The target is a DUF3718 domain-containing protein from Ferrimonas, possibly a single domain of it.

Target sequence: MKALLLGAIMALGCSTMAVAETRSIVAADDSMETRVCVQAATIPMRRFSKALRHNRLDYKIIGKHLRCNNEAVATFAARYNSDDRVANRLARYSNEEVRTKVKITELASLSGTLVISAN

Starting antibody Fv, numbered sequentially along each chain: VH: EVKLVESGGGLGQPGGSLRLSCATSGFTSSSGNSNWARQPPGKALEWLGFIQTFGDYITTEYSASVKGRFTISRDNSQGILYLQMNTLRAEDSATYYCARREFDGPTYWGQGTSVTVSS VL: DVLMTQTPLSLPVSLGDQASISCRFSQSLLSLLGWDDNEWYLQKSGQSPKLLIYKTKNRASGVPDRFSGSGSGTDFTLKISRVEAEDLGVYYCFQRYHRTDTFGGGTKLEIK

Predicted structure:
Amino acid sequence: MKALLLGAIMALGCSTMAVAETRSIVAADDSMETRVCVQAATIPMRRFSKALRHNRLDYKIIGKHLRCNNEAVATFAARYNSDDRVANRLARYSNEEVRTKVKITELASLSGTLVISAN
Amino acid sequence: EVKLVESGGGLGQPGGSLRLSCATSGFTSSSGNSNWARQPPGKALEWLGFIQTFGDYITTEYSASVKGRFTISRDNSQGILYLQMNTLRAEDSATYYCARREFDGPTYWGQGTSVTVSS
Amino acid sequence: DVLMTQTPLSLPVSLGDQASISCRFSQSLLSLLGWDDNEWYLQKSGQSPKLLIYKTKNRASGVPDRFSGSGSGTDFTLKISRVEAEDLGVYYCFQRYHRTDTFGGGTKLEIK
Repeated sequence: MKALLLGAIMALGCSTMAVAETRSIVAADDSMETRVCVQAATIPMRRFSKALRHNRLDYKIIGKHLRCNNEAVATFAARYNSDDRVANRLARYSNEEVRTKVKITELASLSGTLVISAN
Repeated sequence: EVKLVESGGGLGQPGGSLRLSCATSGFTSSSGNSNWARQPPGKALEWLGFIQTFGDYITTEYSASVKGRFTISRDNSQGILYLQMNTLRAEDSATYYCARREFDGPTYWGQGTSVTVSS
Repeated sequence: DVLMTQTPLSLPVSLGDQASISCRFSQSLLSLLGWDDNEWYLQKSGQSPKLLIYKTKNRASGVPDRFSGSGSGTDFTLKISRVEAEDLGVYYCFQRYHRTDTFGGGTKLEIK
């Protein structure tokens, strides 16, 4: 079952607003690393940059060291964040090759929930 | 619930050493930003330095008043923050506080431990 | 080097008054993204500092809504809308800036 609507627009003569299903996001824990992973997937670059600075982090530290759901944070951001600038900045410092134009793959889910864990 | 408890204060000799400990609990990650501050009797609070950890990445910064004499470290397995105080001076007599900031949240402080350096 | 001025040094009030405390950085220290991370503390005699405000405007748990923080850039303010006896003590501004942190010199809130 697909949990993410990838640009699907239904306007079939009904005057209702288009409702896109959104993926539920659940952090696996309250750790700093997991919170950064959630932000890398969910917020635009300007807000992400501010959050990093407030916590004495930067794109070099994160891009080099952080893994999210068993992939480099840059690849993870490219997969999930609609603002591709986040992944592009992180990729400059990643230890792994990163595809910065990753198509969003809708994952089958019982509830459309994405569990995010740093690792 | 977040809790910080300082210990290891007491009487020191000029030129001697003391090590302060700060036991932390209620934080879900070993990563974070932790600080030491002090307050001499009847005087203003003074920031001493911080340790920032993020996985294996560690950085420290110190105020000019203690740089080169004090060292901040952390035992991630036990969640204990340390302040190693070398080359003690009478001016180091103060109540010492540890503090740790929750990611994108409030800063939590301990109750303090007293250090007296006799002449 | 972060230079911070906290004013006033002493603030005599009557109970029920509004109180306002200011914290200002020198213009040469404008490193834009760090300026919004301002905290306010109250220290009562013989006690450790108590966090009142974090991230410039957020009240810490258990802090009454008569306390408010505001500001941006170089200027930050703590206001107390109606001073109560429990509010007396020394207030400290604390700014987290890049690779350093700084306390202000303190403001003693006291009865006239």

Structures and outcomes alike are computed rather than measured, with each mutation's effect inferred from how a model rates the interface.

## Mutant 1

What does VH Gly32Trp/Asp104Glu do to the starting design, our first template?

Prediction: The pair is neutral, so the template stays. Gly32 in CDR-H1 only grazes target Met32, and Trp finds no lasting contact. In CDR-H3, Glu104 loses the backbone hydrogen bond that Asp makes to target Asn55, while VH Asn33 releases target Arg56. These contacts seem dispensable here.

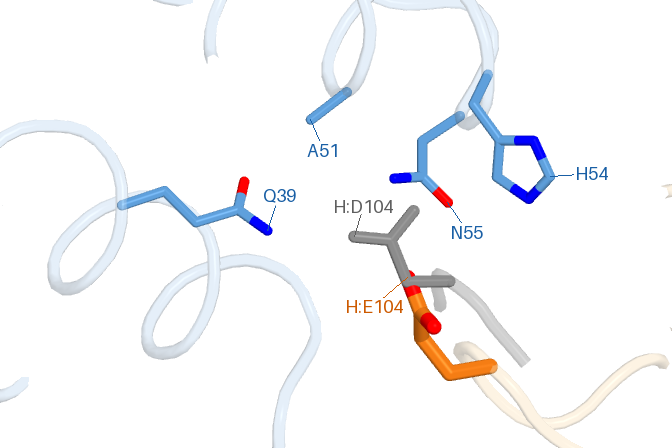
VH Asp104Glu near target Gln39, Ala51, His54 and Asn55, with the old side chain gray, the new one orange and target residues blue. Throughout, dashed lines are the polar contacts of just the one model drawn; the text counts only contacts that most of the models share.

## Mutant 2

How does VH Tyr57Phe, in CDR-H2, fare?

Prediction: Modelled binding is about the same, and Tyr stays. Both rings lie against target Ile61. Phe also reaches target His65, while VH Asn33 loses its hydrogen bond to target Arg56. The hydroxyl appears to matter little.

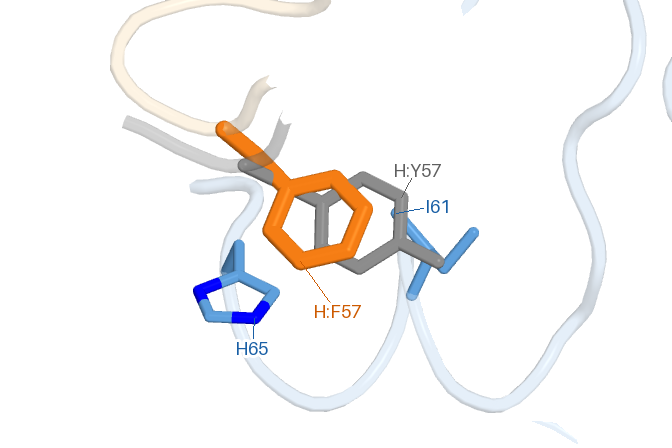
VH Tyr57Phe beside target Ile61 and His65.

## Mutant 3

What follows from VL Arg96Trp, in CDR-L3?

Prediction: The modelled interaction gets stronger, and this mutant becomes the template. Arg96 puts a positive charge close to Arg56, in a target loop. Trp packs against that arginine instead, probably replacing repulsion with an aromatic face suited to a cation. VL Asp37 also gains a hydrogen bond to target His54.

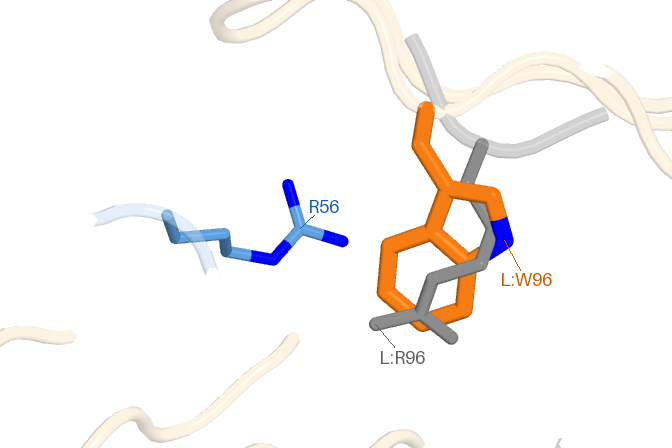
VL Arg96Trp beside target Arg56.

## Mutant 4

What happens with VH Gly105Leu, in CDR-H3?

Prediction: A large loss, and Gly is retained. Gly105 has no stable contact with the target, yet the Leu mutant cannot be placed reliably. Contacts do not explain this; the loop may need glycine's small size or backbone freedom.

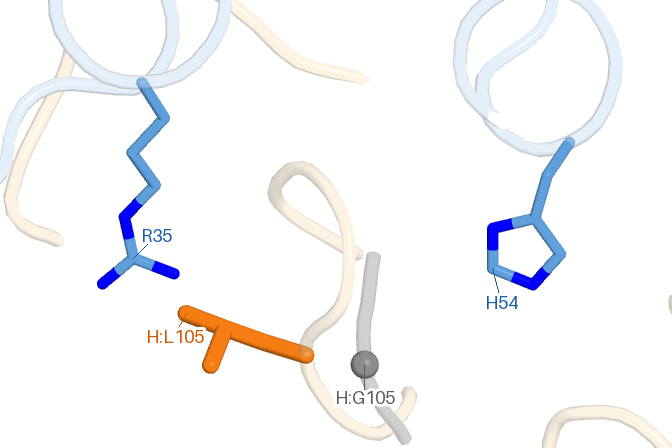
VH Gly105Leu with target Arg35 and His54.

## Mutant 5

How does VH Arg101Tyr, also in CDR-H3, compare?

Prediction: It is far inferior by the score and is dropped. Arg101 hydrogen-bonds to the backbone of target His54, whereas Tyr yields no trustworthy complex. A rigid, neutral ring may be a poor substitute for a long, charged side chain here.

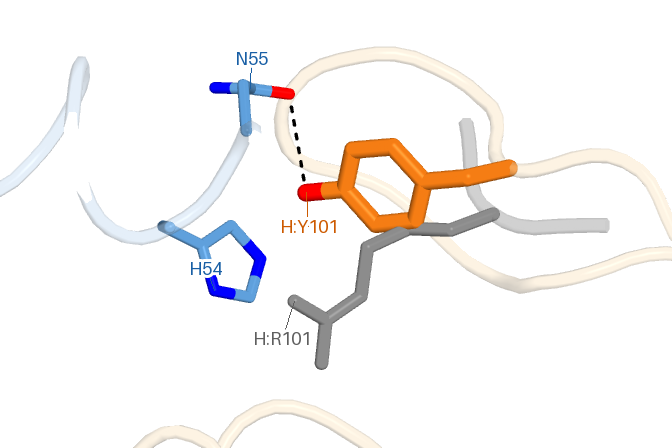
VH Arg101Tyr near target His54 and Asn55.

## Mutant 6

What is the effect of VL Trp35Tyr, in CDR-L1?

Prediction: Neither gain nor loss, so Trp remains. Either ring rests against target Arg53, suggesting that the smaller aromatic suffices. Elsewhere, VH Tyr57 picks up target His65 and VH Gln52 stops packing against target Arg56.

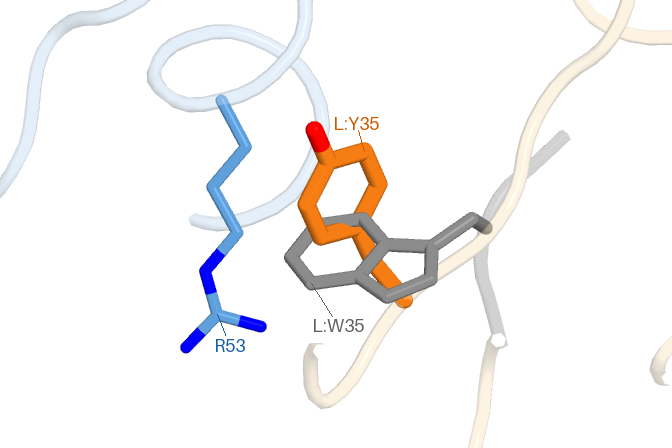
VL Trp35Tyr beside target Arg53.

## Mutant 7

What comes of VH Phe54Tyr/Gly55Leu, two neighbors in CDR-H2?

Prediction: The pair is strongly deleterious and is discarded. Phe54 sits in a largely hydrophobic patch of target Met32, Glu33, Val36, Leu57, Ile62 and Leu66, and the Gly55 backbone hydrogen-bonds to target Glu33. The mutant has no dependable binding geometry. A buried hydroxyl or a crowded leucine could be responsible, but the two cannot be separated.

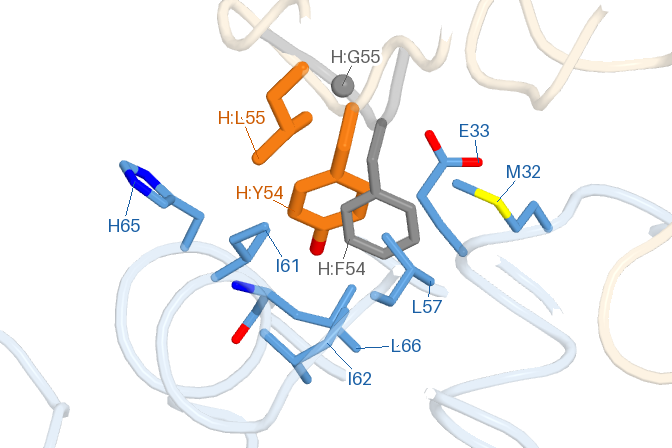
VH Phe54Tyr/Gly55Leu among target Met32, Glu33, Leu57, Ile61, Ile62, His65 and Leu66.

## Mutant 8

What does VL Asp101Gly do in CDR-L3?

Prediction: It should weaken binding greatly, so Asp stays. Asp101 forms a salt bridge with target Arg56. Gly has no charge to offer, and the model no longer settles on a placement, suggesting that this pairing anchors the interface.

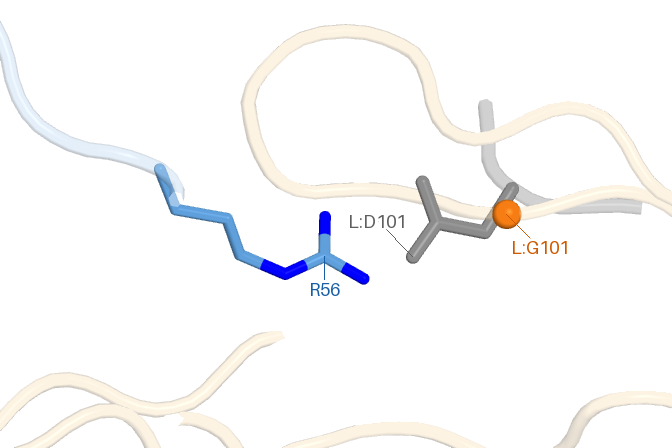
VL Asp101Gly near target Arg56, with the mutant laid onto the earlier design's pose.

## Mutant 9

How does VH Phe54Ile fare together with VL Leu33Val?

Prediction: They are neutral, leaving the template unchanged. Ile54 keeps only target Met32 and Glu33 from the patch that Phe covers, and Val33 in CDR-L1 gives up a faint touch on target Arg53. New packing of VH Gln52 on target Met32 and VH Tyr57 on target His65 may compensate, although VH Thr28 loses target Asp30 and VH Gln52 loses target Arg56.

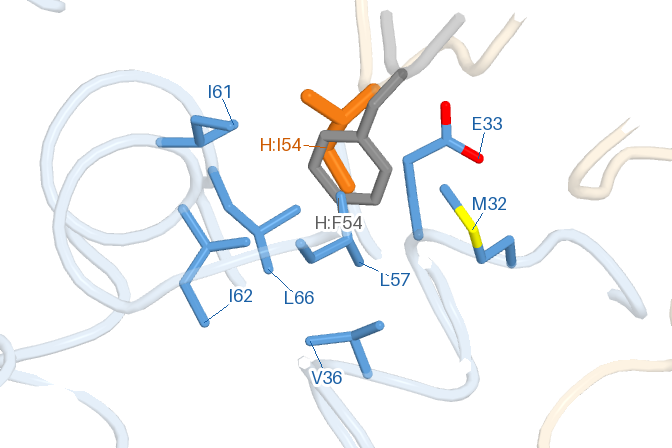
VH Phe54Ile with target Met32, Glu33, Val36, Leu57, Ile62 and Leu66.

## Mutant 10

What about VH Phe103Leu, in CDR-H3?

Prediction: The modelled interaction gets weaker, and Phe is kept. Its ring spans the target's helical residues Met32, Arg35, Val36, Gln39 and Asn55. With Leu the arrangement is uncertain, so this surface probably needs a broad, flat side chain beyond mere hydrophobicity.

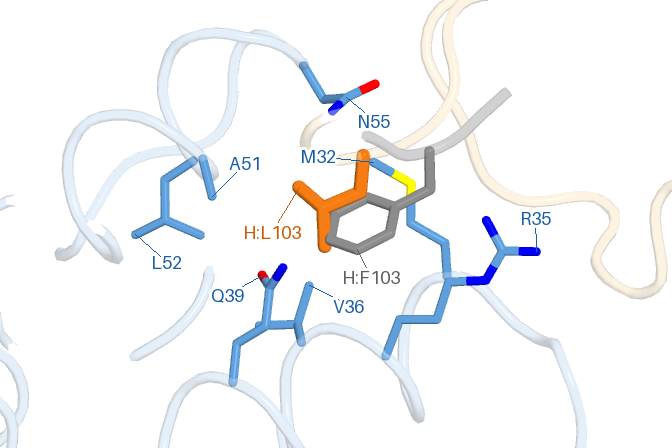
VH Phe103Leu with target Met32, Arg35, Val36, Gln39 and Asn55.

## Mutant 11

What results from VH Gly105Ser?

Prediction: Another large loss, and the template stands. As with Leu, no reliable complex emerges, although Gly105 has no lasting target contact to lose. Since even a small polar residue fails, the CDR-H3 backbone may require glycine here.

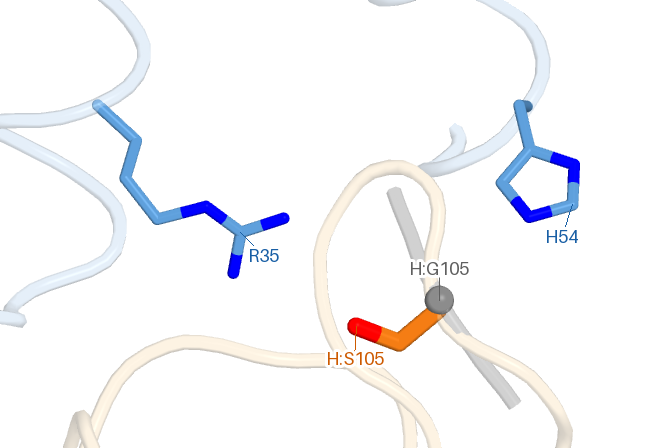
VH Gly105Ser with target Arg35 and His54.

## Mutant 12

How does VH Gly55Ala, in CDR-H2, perform?

Prediction: It is highly beneficial and becomes the template. Ala preserves the backbone hydrogen bond to target Glu33 and adds packing against target His65. That histidine also gains a hydrogen bond from VH Asp56 and packing from VH Tyr57. A methyl group plausibly fills a small gap and steadies the loop, where the leucine of mutant 7 may be too large.

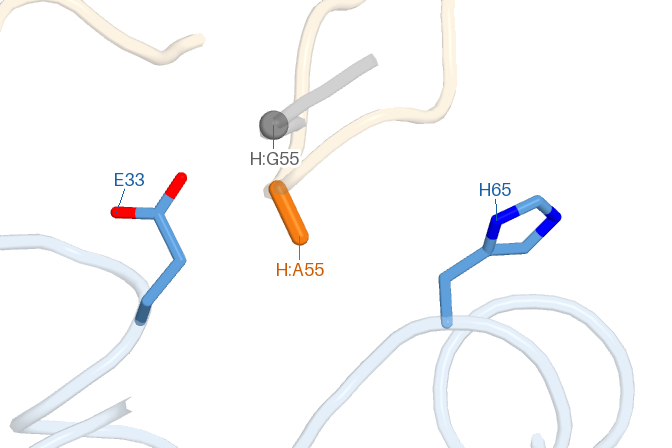
VH Gly55Ala beside target Glu33 and His65.

## Mutant 13

What does VH Asp104Thr do?

Prediction: It is far inferior by the score, so Asp remains. The backbone hydrogen bond to target Asn55 disappears as the binder shifts, and Thr instead hydrogen-bonds to target Asp30 and packs against target Arg35. VL Tyr97 gains a backbone hydrogen bond to target Arg56, but VH Ser29 leaves target Met32 and VH Asn33 loses its bond to Arg56. Losing the charge or adding a branched side chain may unsettle the loop.

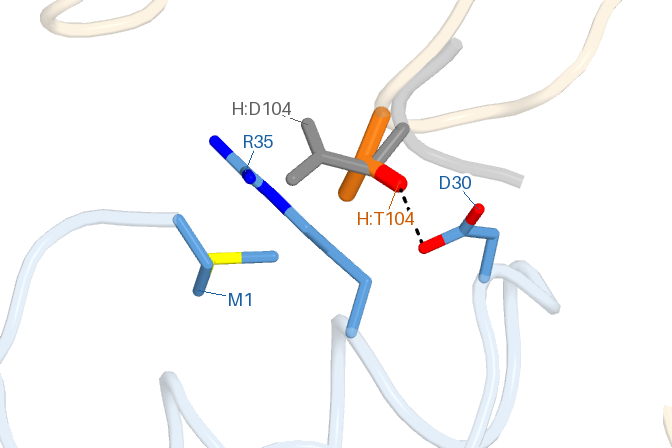
VH Asp104Thr near target Asp30 and Arg35, with the old binder laid onto the new pose.

## Mutant 14

What is the outcome of VH Ser29Lys/Glu102Gly?

Prediction: There is little change, and neither is adopted. Ser29 in CDR-H1 lies against target Ser31 and Met32, hydrogen-bonding to the latter's backbone, while Glu102 in CDR-H3 only brushes the target. Neither replacement holds a contact. New hydrogen bonds from VH Thr28, Asn33 and Gln52 to target Asp30, Asn55 and Arg56, respectively, may offset the losses.

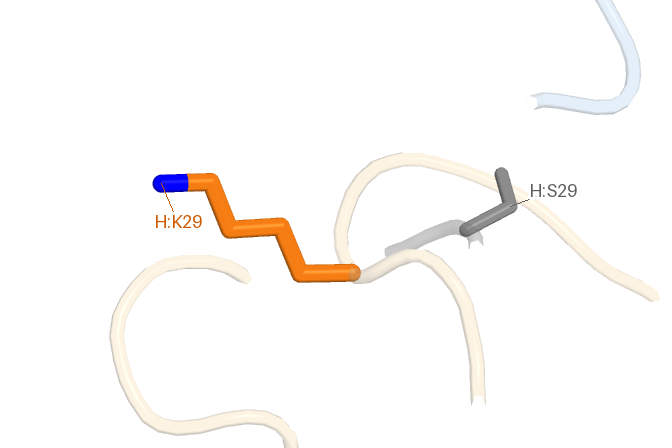
VH Ser29Lys with the old binder laid onto the new pose and no target residue close enough to draw.

## Mutant 15

How does VH Gln52Leu/Asp104Glu compare?

Prediction: The pair strengthens modelled binding and becomes the template. In CDR-H2, Gln52 makes only glancing contacts, whereas Leu packs against target Met32 and Arg56, plausibly suiting their nonpolar stretches. The longer Glu104 reaches target Ala51 and hydrogen-bonds to target Asn55, which Asp held through its backbone.

VH Asn33 and VL Asp36 gain hydrogen bonds to target Asn55 and His54, respectively, while VH Ser29 releases target Met32 and VH Arg101 loses a bond to target His54. Neither mutation is tested alone, so neither can take the credit.

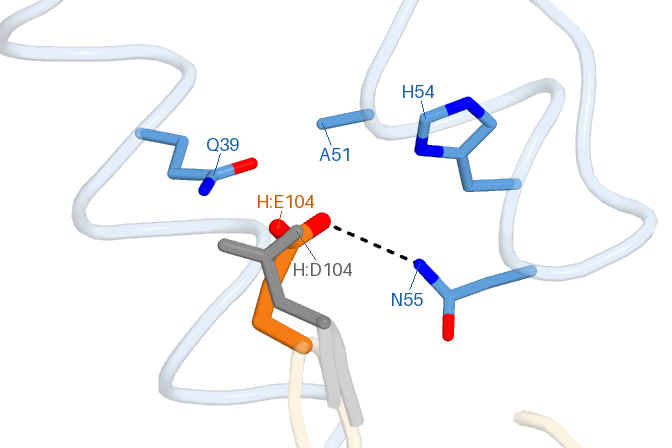
VH Asp104Glu near target Gln39, Ala51, His54 and Asn55.

## Mutant 16

What happens with VH Gly32Asn/Leu52Glu?

Prediction: The modelled interaction gets much weaker, and the template is kept. Asn32 goes beyond glycine's light touch, packing against target Met32 and hydrogen-bonding to target Glu33. Glu52 trades leucine's packing for a salt bridge with target Arg56. However, the binder shifts, and VH Ser29, Ser31 and Asn33 lose contacts with target Ser31, Glu33 and Asn55, respectively. The new polar contacts apparently cost the wider fit, and either mutation could be responsible.

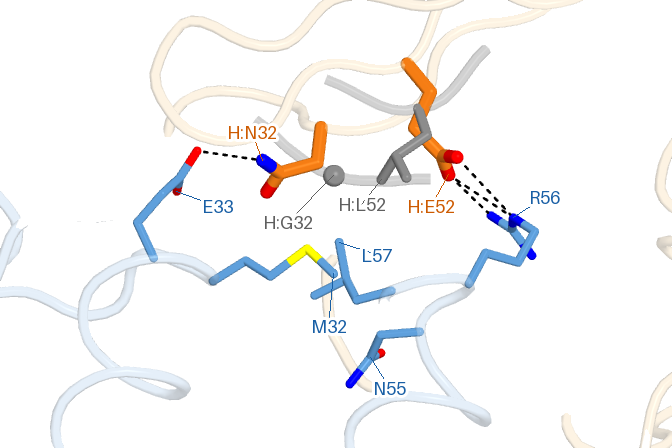
VH Gly32Asn/Leu52Glu with target Met32, Glu33, Asn55, Arg56 and Leu57.

## What the predictions favor

The best design is mutant 15, carrying VH Gln52Leu/Gly55Ala/Asp104Glu and VL Arg96Trp. It is predicted to bind far more strongly than the start, with a confidently modelled interface.

Final sequence: VH: EVKLVESGGGLGQPGGSLRLSCATSGFTSSSGNSNWARQPPGKALEWLGFILTFADYITTEYSASVKGRFTISRDNSQGILYLQMNTLRAEDSATYYCARREFEGPTYWGQGTSVTVSS VL: DVLMTQTPLSLPVSLGDQASISCRFSQSLLSLLGWDDNEWYLQKSGQSPKLLIYKTKNRASGVPDRFSGSGSGTDFTLKISRVEAEDLGVYYCFQWYHRTDTFGGGTKLEIK

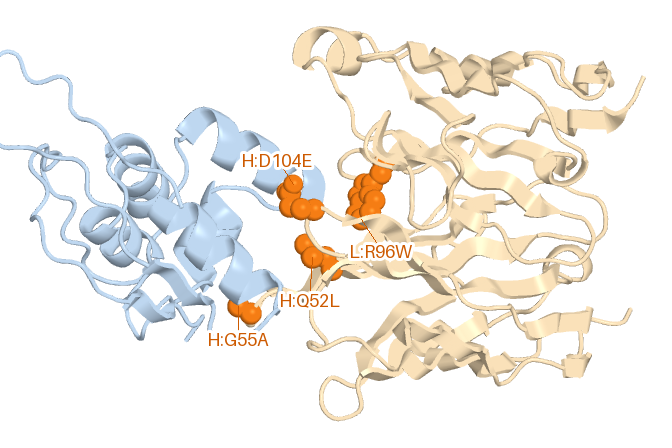
The whole final complex, with the target pale blue, the binder pale orange and side chains that differ from the start as orange spheres.

Around target Arg56, the predictions favor an acid at VL 101, an aromatic at VL 96 and nonpolar packing from VH Phe50 and Leu52. Against the helical surface around target Met32, they favor Phe at VH 103 and a hydrophobic residue at VH 54. Target His65 suits a small Ala at VH 55 and a ring at VH 57, while target Arg53 accepts Trp or Tyr at VL 35. In CDR-H3, they favor keeping VH Arg101, Gly105 and an acid at 104.

They disfavor a positive charge at VL 96, losing the VL 101 salt bridge, Leu at VH 103, Thr at VH 104 and the VH pairs Phe54Tyr/Gly55Leu and Gly32Asn/Leu52Glu. Be wary, too, of new polar contacts that come with a displaced binder.